Engineer: The site on our target, a calponin-homology (CH) domain-containing protein from Amniota, mixes greasy helical surfaces with positive charges and an exposed loop backbone. How does a helical minibinder satisfy all of them?

Target: QGGARWLIPLVTWVKTFGQFGSGSQDNLTMYMDLGDCIFLNQIMLQIDPRPTNQRINKHVNNDVNLCIQNLTILVRNIKTYYQEVLQQLIVMNLPNVLMIVREPLSGKSMEEIRKVLLLVMGCAV

Starting binder: ESAEAERRRRLRISERMGKKAQKQMLIFLLQMAIDLAEEVIEMIKKGKSLKEIQEKANEKEAVLNIAKRLLKIIEAQ

Structure prediction before any mutation:
């Protein structure tokens, strides 16, 4: 659908930072592999290496609560970076963490992860 | 860490994309902004609430802000 179309170029950009998850080239698998936010948080550490940004759950093992924690940390770090470093307001609604983790294949979840990817890109440019 | 060091780090990260990939990403972001603008127009025609319309327009603005910064990076090279 429309949401999935927008994910492909953003995921391609993410792949330039290295290999993550299973290393699959299947787009759905790559999307699912980003959902634990381990790799996305590693990208944010390159952008913003402050010590508080380094505390994530590195071994999620399909635990929904650990995924929620990682994604919450990511969104918080993005917001803090915009506020304190870029001194810019995030003009769109912040990503809905629960939608991403609990309904990962829904069109609404794909829209929310698109927002995460756009915000990470916005921190890098 | 100084503001200059952070700017240099951001530049190194953005340079991971080659120049061709940067232009392709800019085109993608502009296409997304156009699609979001069309969505806003359709929402107005359907009589959607002001809140829903504003939220979609804010998404478009956020995409354009990223595109503008990427364009500046491309132009500086």
């Amino acid at each position: 659908q429309g949401g999935a179309r927008w994910l492909i170029p953003l995921v391609t950009w993410v792949k330039t930072f290295g290999q993550f998850g299973s290393g699959s080239q299947d787009n759905l698998t790559m999307y699912m592999d980003l959902g634990d936010c381990i790799f996305l948080n590693q990208i944010m550490l390159q952008i913003d290496p402050r010590p508080t940004n380094q505390r994530i759950n590195k071994h999620v093992n399909n635990d929904v609560n650990l995924c929620i924690q990682n994604l919450t940390i990511l969104v918080r770090n993005i917001k803090t970076y915009y506020q304190e470093v870029l001194q810019q307001l995030i003009v769109m609604n912040l990503p809905n963490v629960l939608m991403i983790v609990r309904e990962p294949l829904s069109g609404k979840s794909m829209e929310e992860i698109r927002k995460v990817l756009l915000l990470v890109m916005g921190c890098a440019v | 860490e100084s503001a200059e060091a952070e700017r240099r780090r951001r530049l190194r990260i953005s340079e991971r994309m080659g120049k061709k990939a940067q232009k392709q990403m800019l085109i993608f972001l502009l296409q997304m902004a156009i699609d979001l603008a069309e969505e806003v127009i359709e929402m107005i025609k359907k009589g959607k609430s002001l809140k829903e319309i504003q939220e979609k327009a804010n998404e478009k603005e956020a995409v354009l802000n990223i595109a503008k910064r990427l364009l500046k990076i491309i132009e500086a090279q």

Analyst: We can follow its mutations, comparing each round with the parent, the best design so far. Every structure and outcome here is computed, not measured.

Engineer: First comes F28M+E61F+I66W. Binder F28 rests on target W6, P9 and L10, E61 on V91, and I66 on L118 and G122.

Analyst: The set is predicted to be tolerated, without gain, so the parent stays. M28 keeps its partners and W66 reaches further, to target M92, L119 and M121, but F61 loses V91. Gains and losses may cancel.

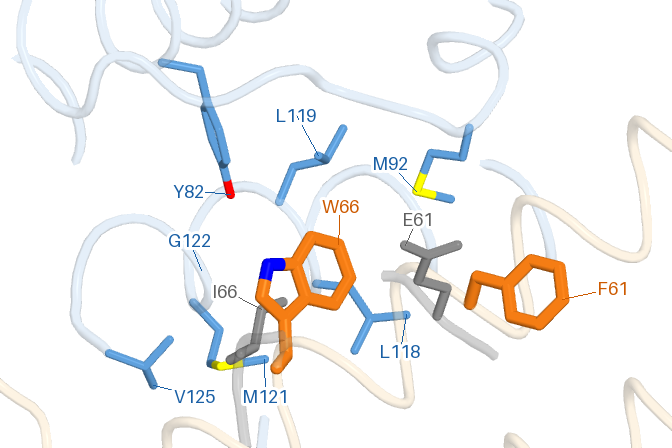
Binder I66W and E61F are shown with target M92, L118 and M121, old side chains gray, new ones orange and target residues blue. These views use one predicted model apiece and draw its polar contacts as dashes; the text counts only contacts that most of the models share.

Engineer: What about R9Y+F28W? Binder R9 has no lasting contact, and F28 covers the W6 patch.

Analyst: This is predicted to be harmless, but is not kept. Y9 finds no partner, while W28 shifts to target I8 and P9, suggesting some latitude there.

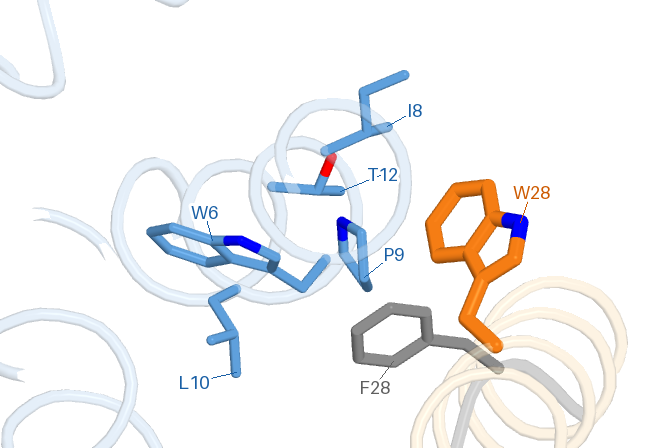
Binder F28W is shown with target W6, I8, P9 and L10.

Engineer: Next is R16E+K56R. Binder R16 lies against target F17, and K56 grazes E111.

Analyst: The modelled interaction is about unchanged, and the parent stays. E16 only brushes the target. R56 pairs with target E111 but approaches R114, so repulsion may offset attraction.

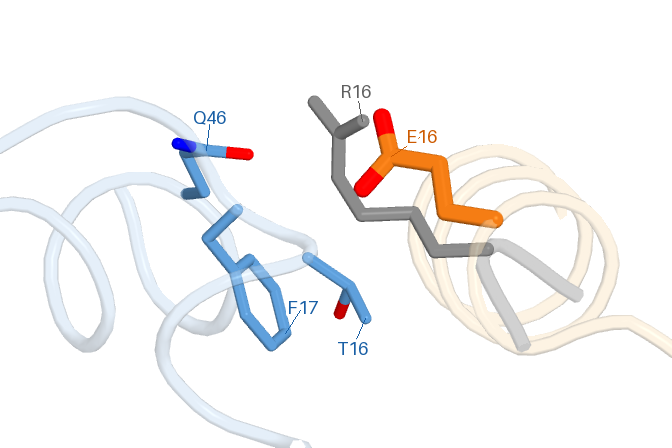
Binder R16E is shown with target T16, F17 and Q46.

Engineer: And F28K+L29P+L36I? Besides F28 on its patch, binder L29 skims target L118, and L36 skims R114.

Analyst: That is predicted to be severely damaging, with no reliable placement of the binder. Proline probably disrupts the second helix, and lysine suits a greasy patch poorly, but neither is isolated.

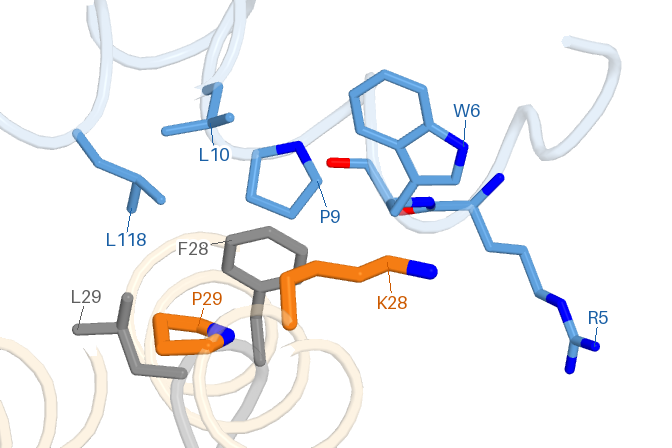
Binder F28K and L29P are shown with target W6, P9, L10 and L118.

Engineer: Take L29R+L36F, changing only those lightly touching leucines.

Analyst: It is a far poorer predicted binder, again without a trustworthy pose. Such faint contacts don't explain that; perhaps the leucines support the binder's own fold.

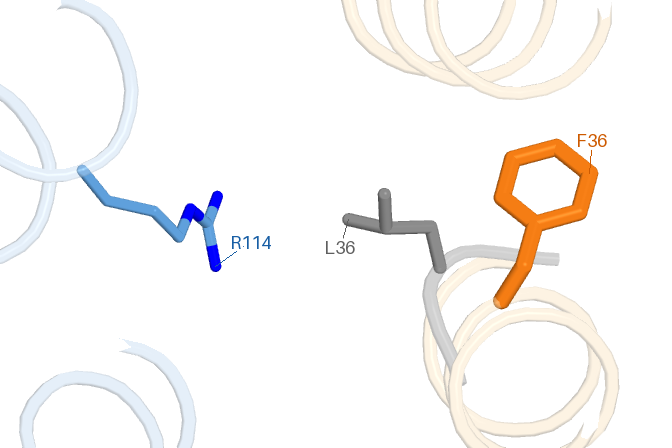
Binder L36F, overlaid on the parent's pose, is shown with target R114.

Engineer: Then E59D+V63L? Binder E59 forms a salt bridge with target R114, and V63 just reaches L118.

Analyst: The modelled interaction gets weaker. L63 settles on L118, but binder M32 loses that contact. The shorter D59 pairs with target K115 instead and sits near E111, which may repel it.

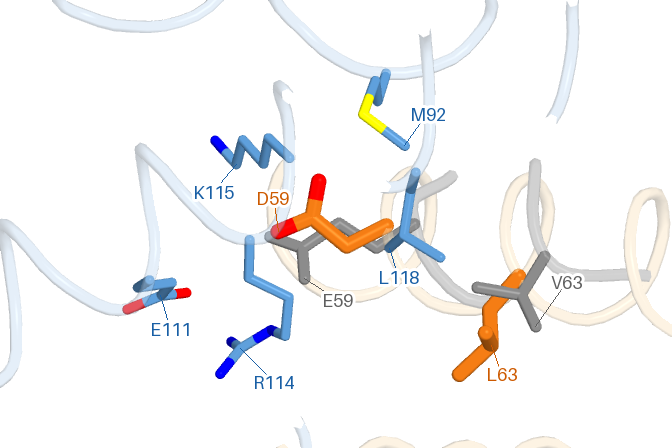
Binder E59D and V63L are shown with target E111, R114, K115 and L118.

Engineer: Now F28Y+A62D. Binder F28 sits on target W6, P9 and L10, and A62 touches M92.

Analyst: The pair is predicted to be advantageous and becomes the parent. Y28 retains W6 and P9. D62 nestles against target I90, V91 and M92, hydrogen bonding to the backbone of the latter two. Loops can leave backbone NH groups free for a carboxylate, a plausible benefit, though neither mutation is tested alone.

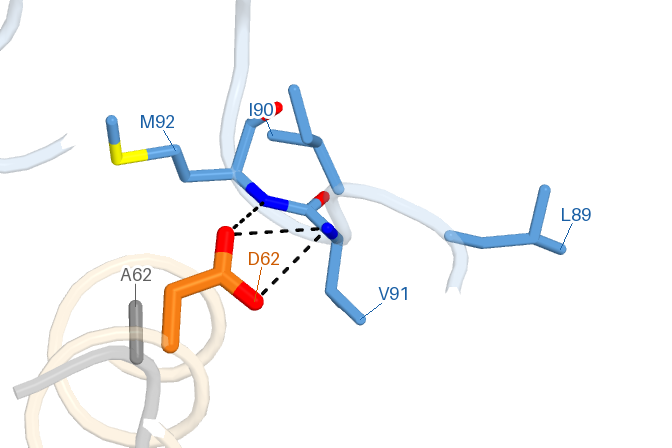
Binder A62D is shown with target I90, V91 and M92.

Engineer: How about M25Y+R69A? Binder M25 contacts target P9, L10 and M121. R69 lies against V125 and hydrogen bonds to the G122 backbone.

Analyst: This is predicted to be very harmful, leaving no dependable pose. Tyrosine may crowd a space that flexible methionine fits, and alanine cannot supply arginine's hydrogen bond.

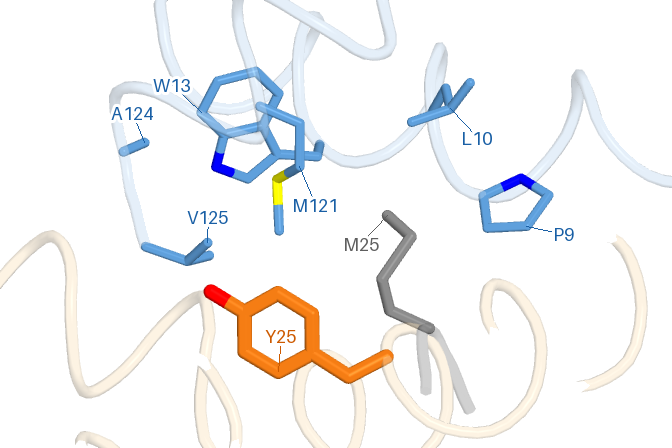
Binder M25Y, overlaid on the parent's pose, is shown with target P9, L10 and M121.

Engineer: And E55L+R69L? Binder E55 grazes target N93, while R69 holds G122 and V125.

Analyst: The modelled interaction gets much weaker, and the binder docks differently. L55 has no steady partner, and L69 meets target Y82 and Q88. Both replacements of R69 accompany large losses, suggesting that its long polar side chain matters, though each has a companion mutation.

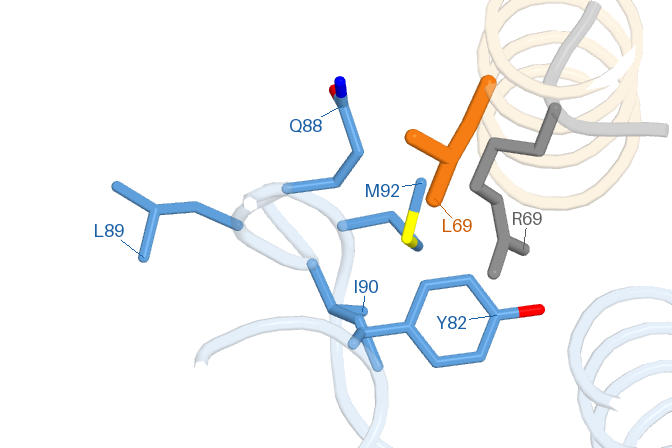
Binder R69L is shown with target Y82 and Q88, with the old binder overlaid on the new pose.

Engineer: Next, S14Q+M32E+E61I. Binder S14 has no steady contact, M32 touches target W6 and R114, and E61 touches V91.

Analyst: This is a better predicted binder and the new parent. E32 forms a salt bridge with R114, I61 stays on V91, and Q14 has no firm partner. Matching acid to base and hydrocarbon to hydrocarbon may outweigh binder R69 losing its bond to G122.

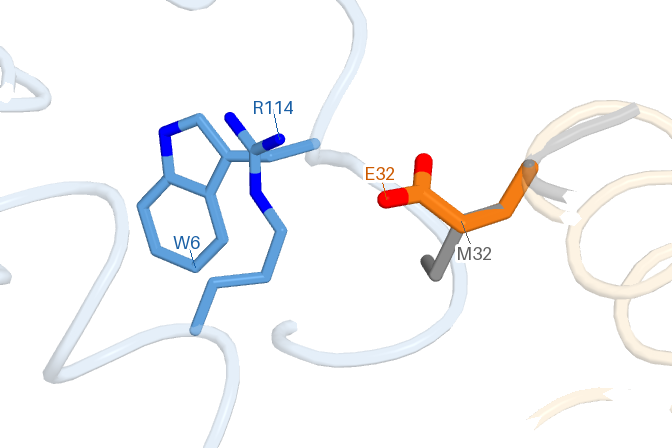
Binder M32E is shown with target W6 and R114.

Engineer: What of R12E+K23L? Binder R12 leans on target I47, and K23 has no regular partner.

Analyst: The pair is predicted to be helpful and is carried forward. Neither new residue steadily touches the target, so the effect may be indirect. Binder I13 takes over I47, E59 bridges to target R114, and R69 hydrogen bonds to Q88.

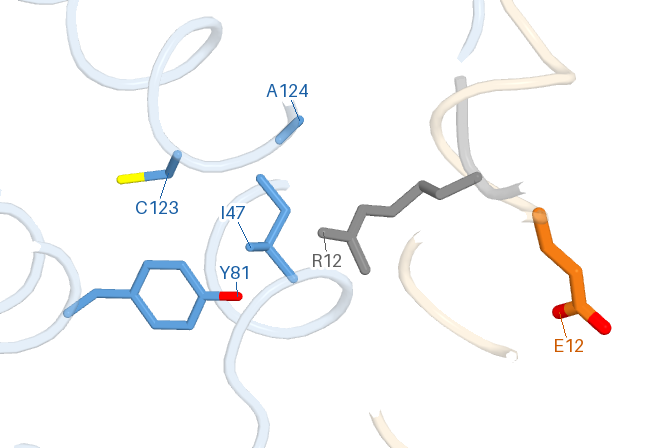
Binder R12E is shown with target I47 and Y81.

Engineer: Consider L36T+L70A. Binder L36 now has no steady contact, and L70 brushes target V125.

Analyst: That is predicted to be highly damaging. A70 rests on V125 and T36 stays clear, but binder R10 loses its backbone bonds to target C123 and V125, and binder R16 leaves F17. Shrinking the leucines may loosen the bundle and shift its first helix.

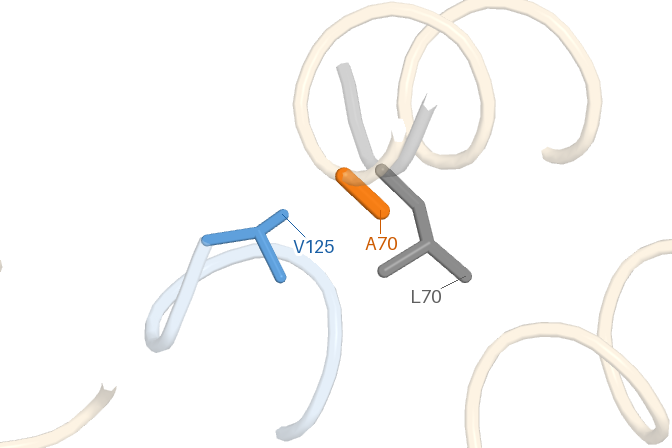
Binder L70A is shown with target V125.

Engineer: And R7L+A76L, where neither binder residue has a lasting target contact?

Analyst: It is a poorer predicted binder. Neither leucine engages the target, and binder I13 loses target Q46. The contacts offer little explanation.

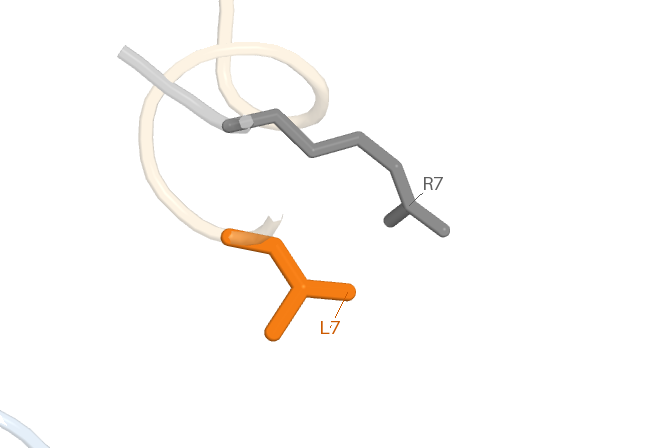
Binder R7L is shown, with no target residue near enough to draw.

Engineer: Then Q14W+I66T. Binder Q14 by now hydrogen bonds to the target A124 backbone, and I66 covers L118, M121 and G122.

Analyst: The modelled interaction gets weaker. W14 keeps that bond and adds target W13, M121 and V125, but the smaller, polar T66 only skims its patch, and binder R10 loses its backbone bonds. Either loss could be responsible.

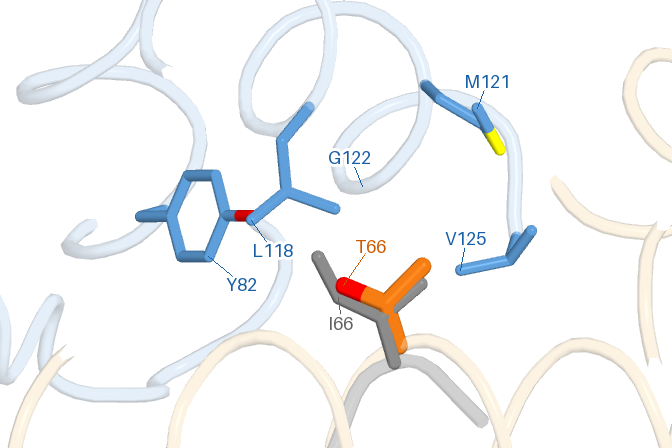
Binder I66T is shown with target L118, M121 and G122.

Engineer: What about D62Y+I73V? Binder D62 bonds to the target backbone at V91 and M92, and I73 touches V125.

Analyst: This is predicted to be harmful. Y62 hydrogen bonds to target Y82 and the L118 backbone but gives up the loop bonds, while V73 falls short of V125. The new contacts apparently cannot replace the old.

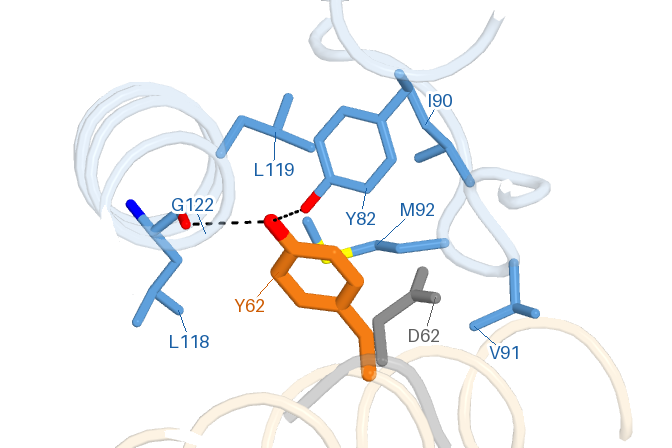
Binder D62Y is shown with target Y82, V91, M92 and L118.

Engineer: Take Y28F+L36T+L70A. Binder Y28 touches target R5, W6, P9 and L10, L36 has no steady partner, and L70 grazes V125.

Analyst: It is a poorer predicted binder than the parent, though less so than L36T+L70A alone. F28 drops R5 but adds target L118 and M121, which may partly compensate. T36 stays clear, A70 meets V125, and binder R16 again loses F17.

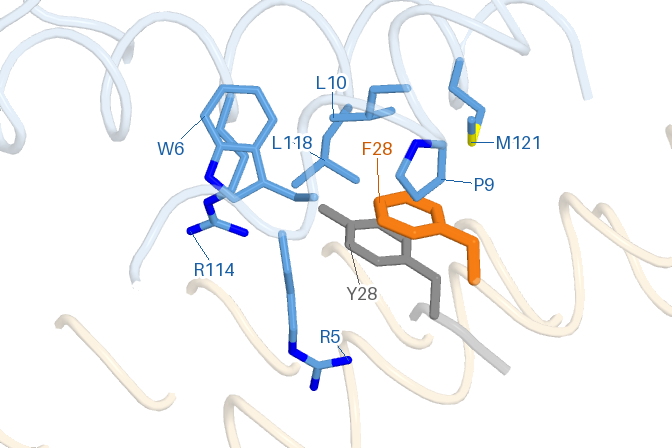
Binder Y28F is shown with target W6, P9, L118 and M121.

Engineer: Which design comes out best?

Analyst: The one carrying R12E+S14Q+K23L+F28Y+M32E+E61I+A62D. It is a far better predicted binder than the start, with a confidently modelled interface.

Final binder: ESAEAERRRRLEIQERMGKKAQLQMLIYLLQEAIDLAEEVIEMIKKGKSLKEIQEKANEKIDVLNIAKRLLKIIEAQ

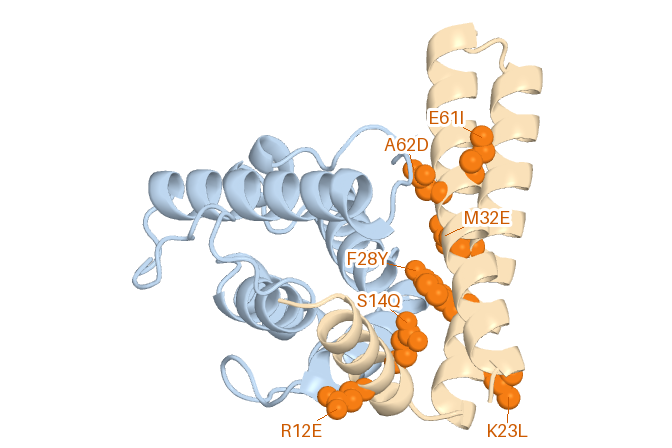
The final complex has the target pale blue, the binder pale orange and side chains differing from the start as orange spheres.

Engineer: So what does this target want?

Analyst: The predictions favor hydrophobic cover: binder M25 and an aromatic at 28 over target P9 and L10, I66 over L118 and M121, I61 on V91, and I73 on V125. Binder acids E32, D35 and E59 answer target R114, R5 and K115. Exposed target backbone takes polar partners: binder D62 at V91 and M92, and R10, Q14 and R69 along G122 to V125.

They disfavor proline within a helix, nonpolar replacements for binder R69, tyrosine at 25 or 62, threonine at 66, and disturbing leucines 29, 36 and 70, which may support the fold. Since these mutations come in combinations, each individual preference remains an inference.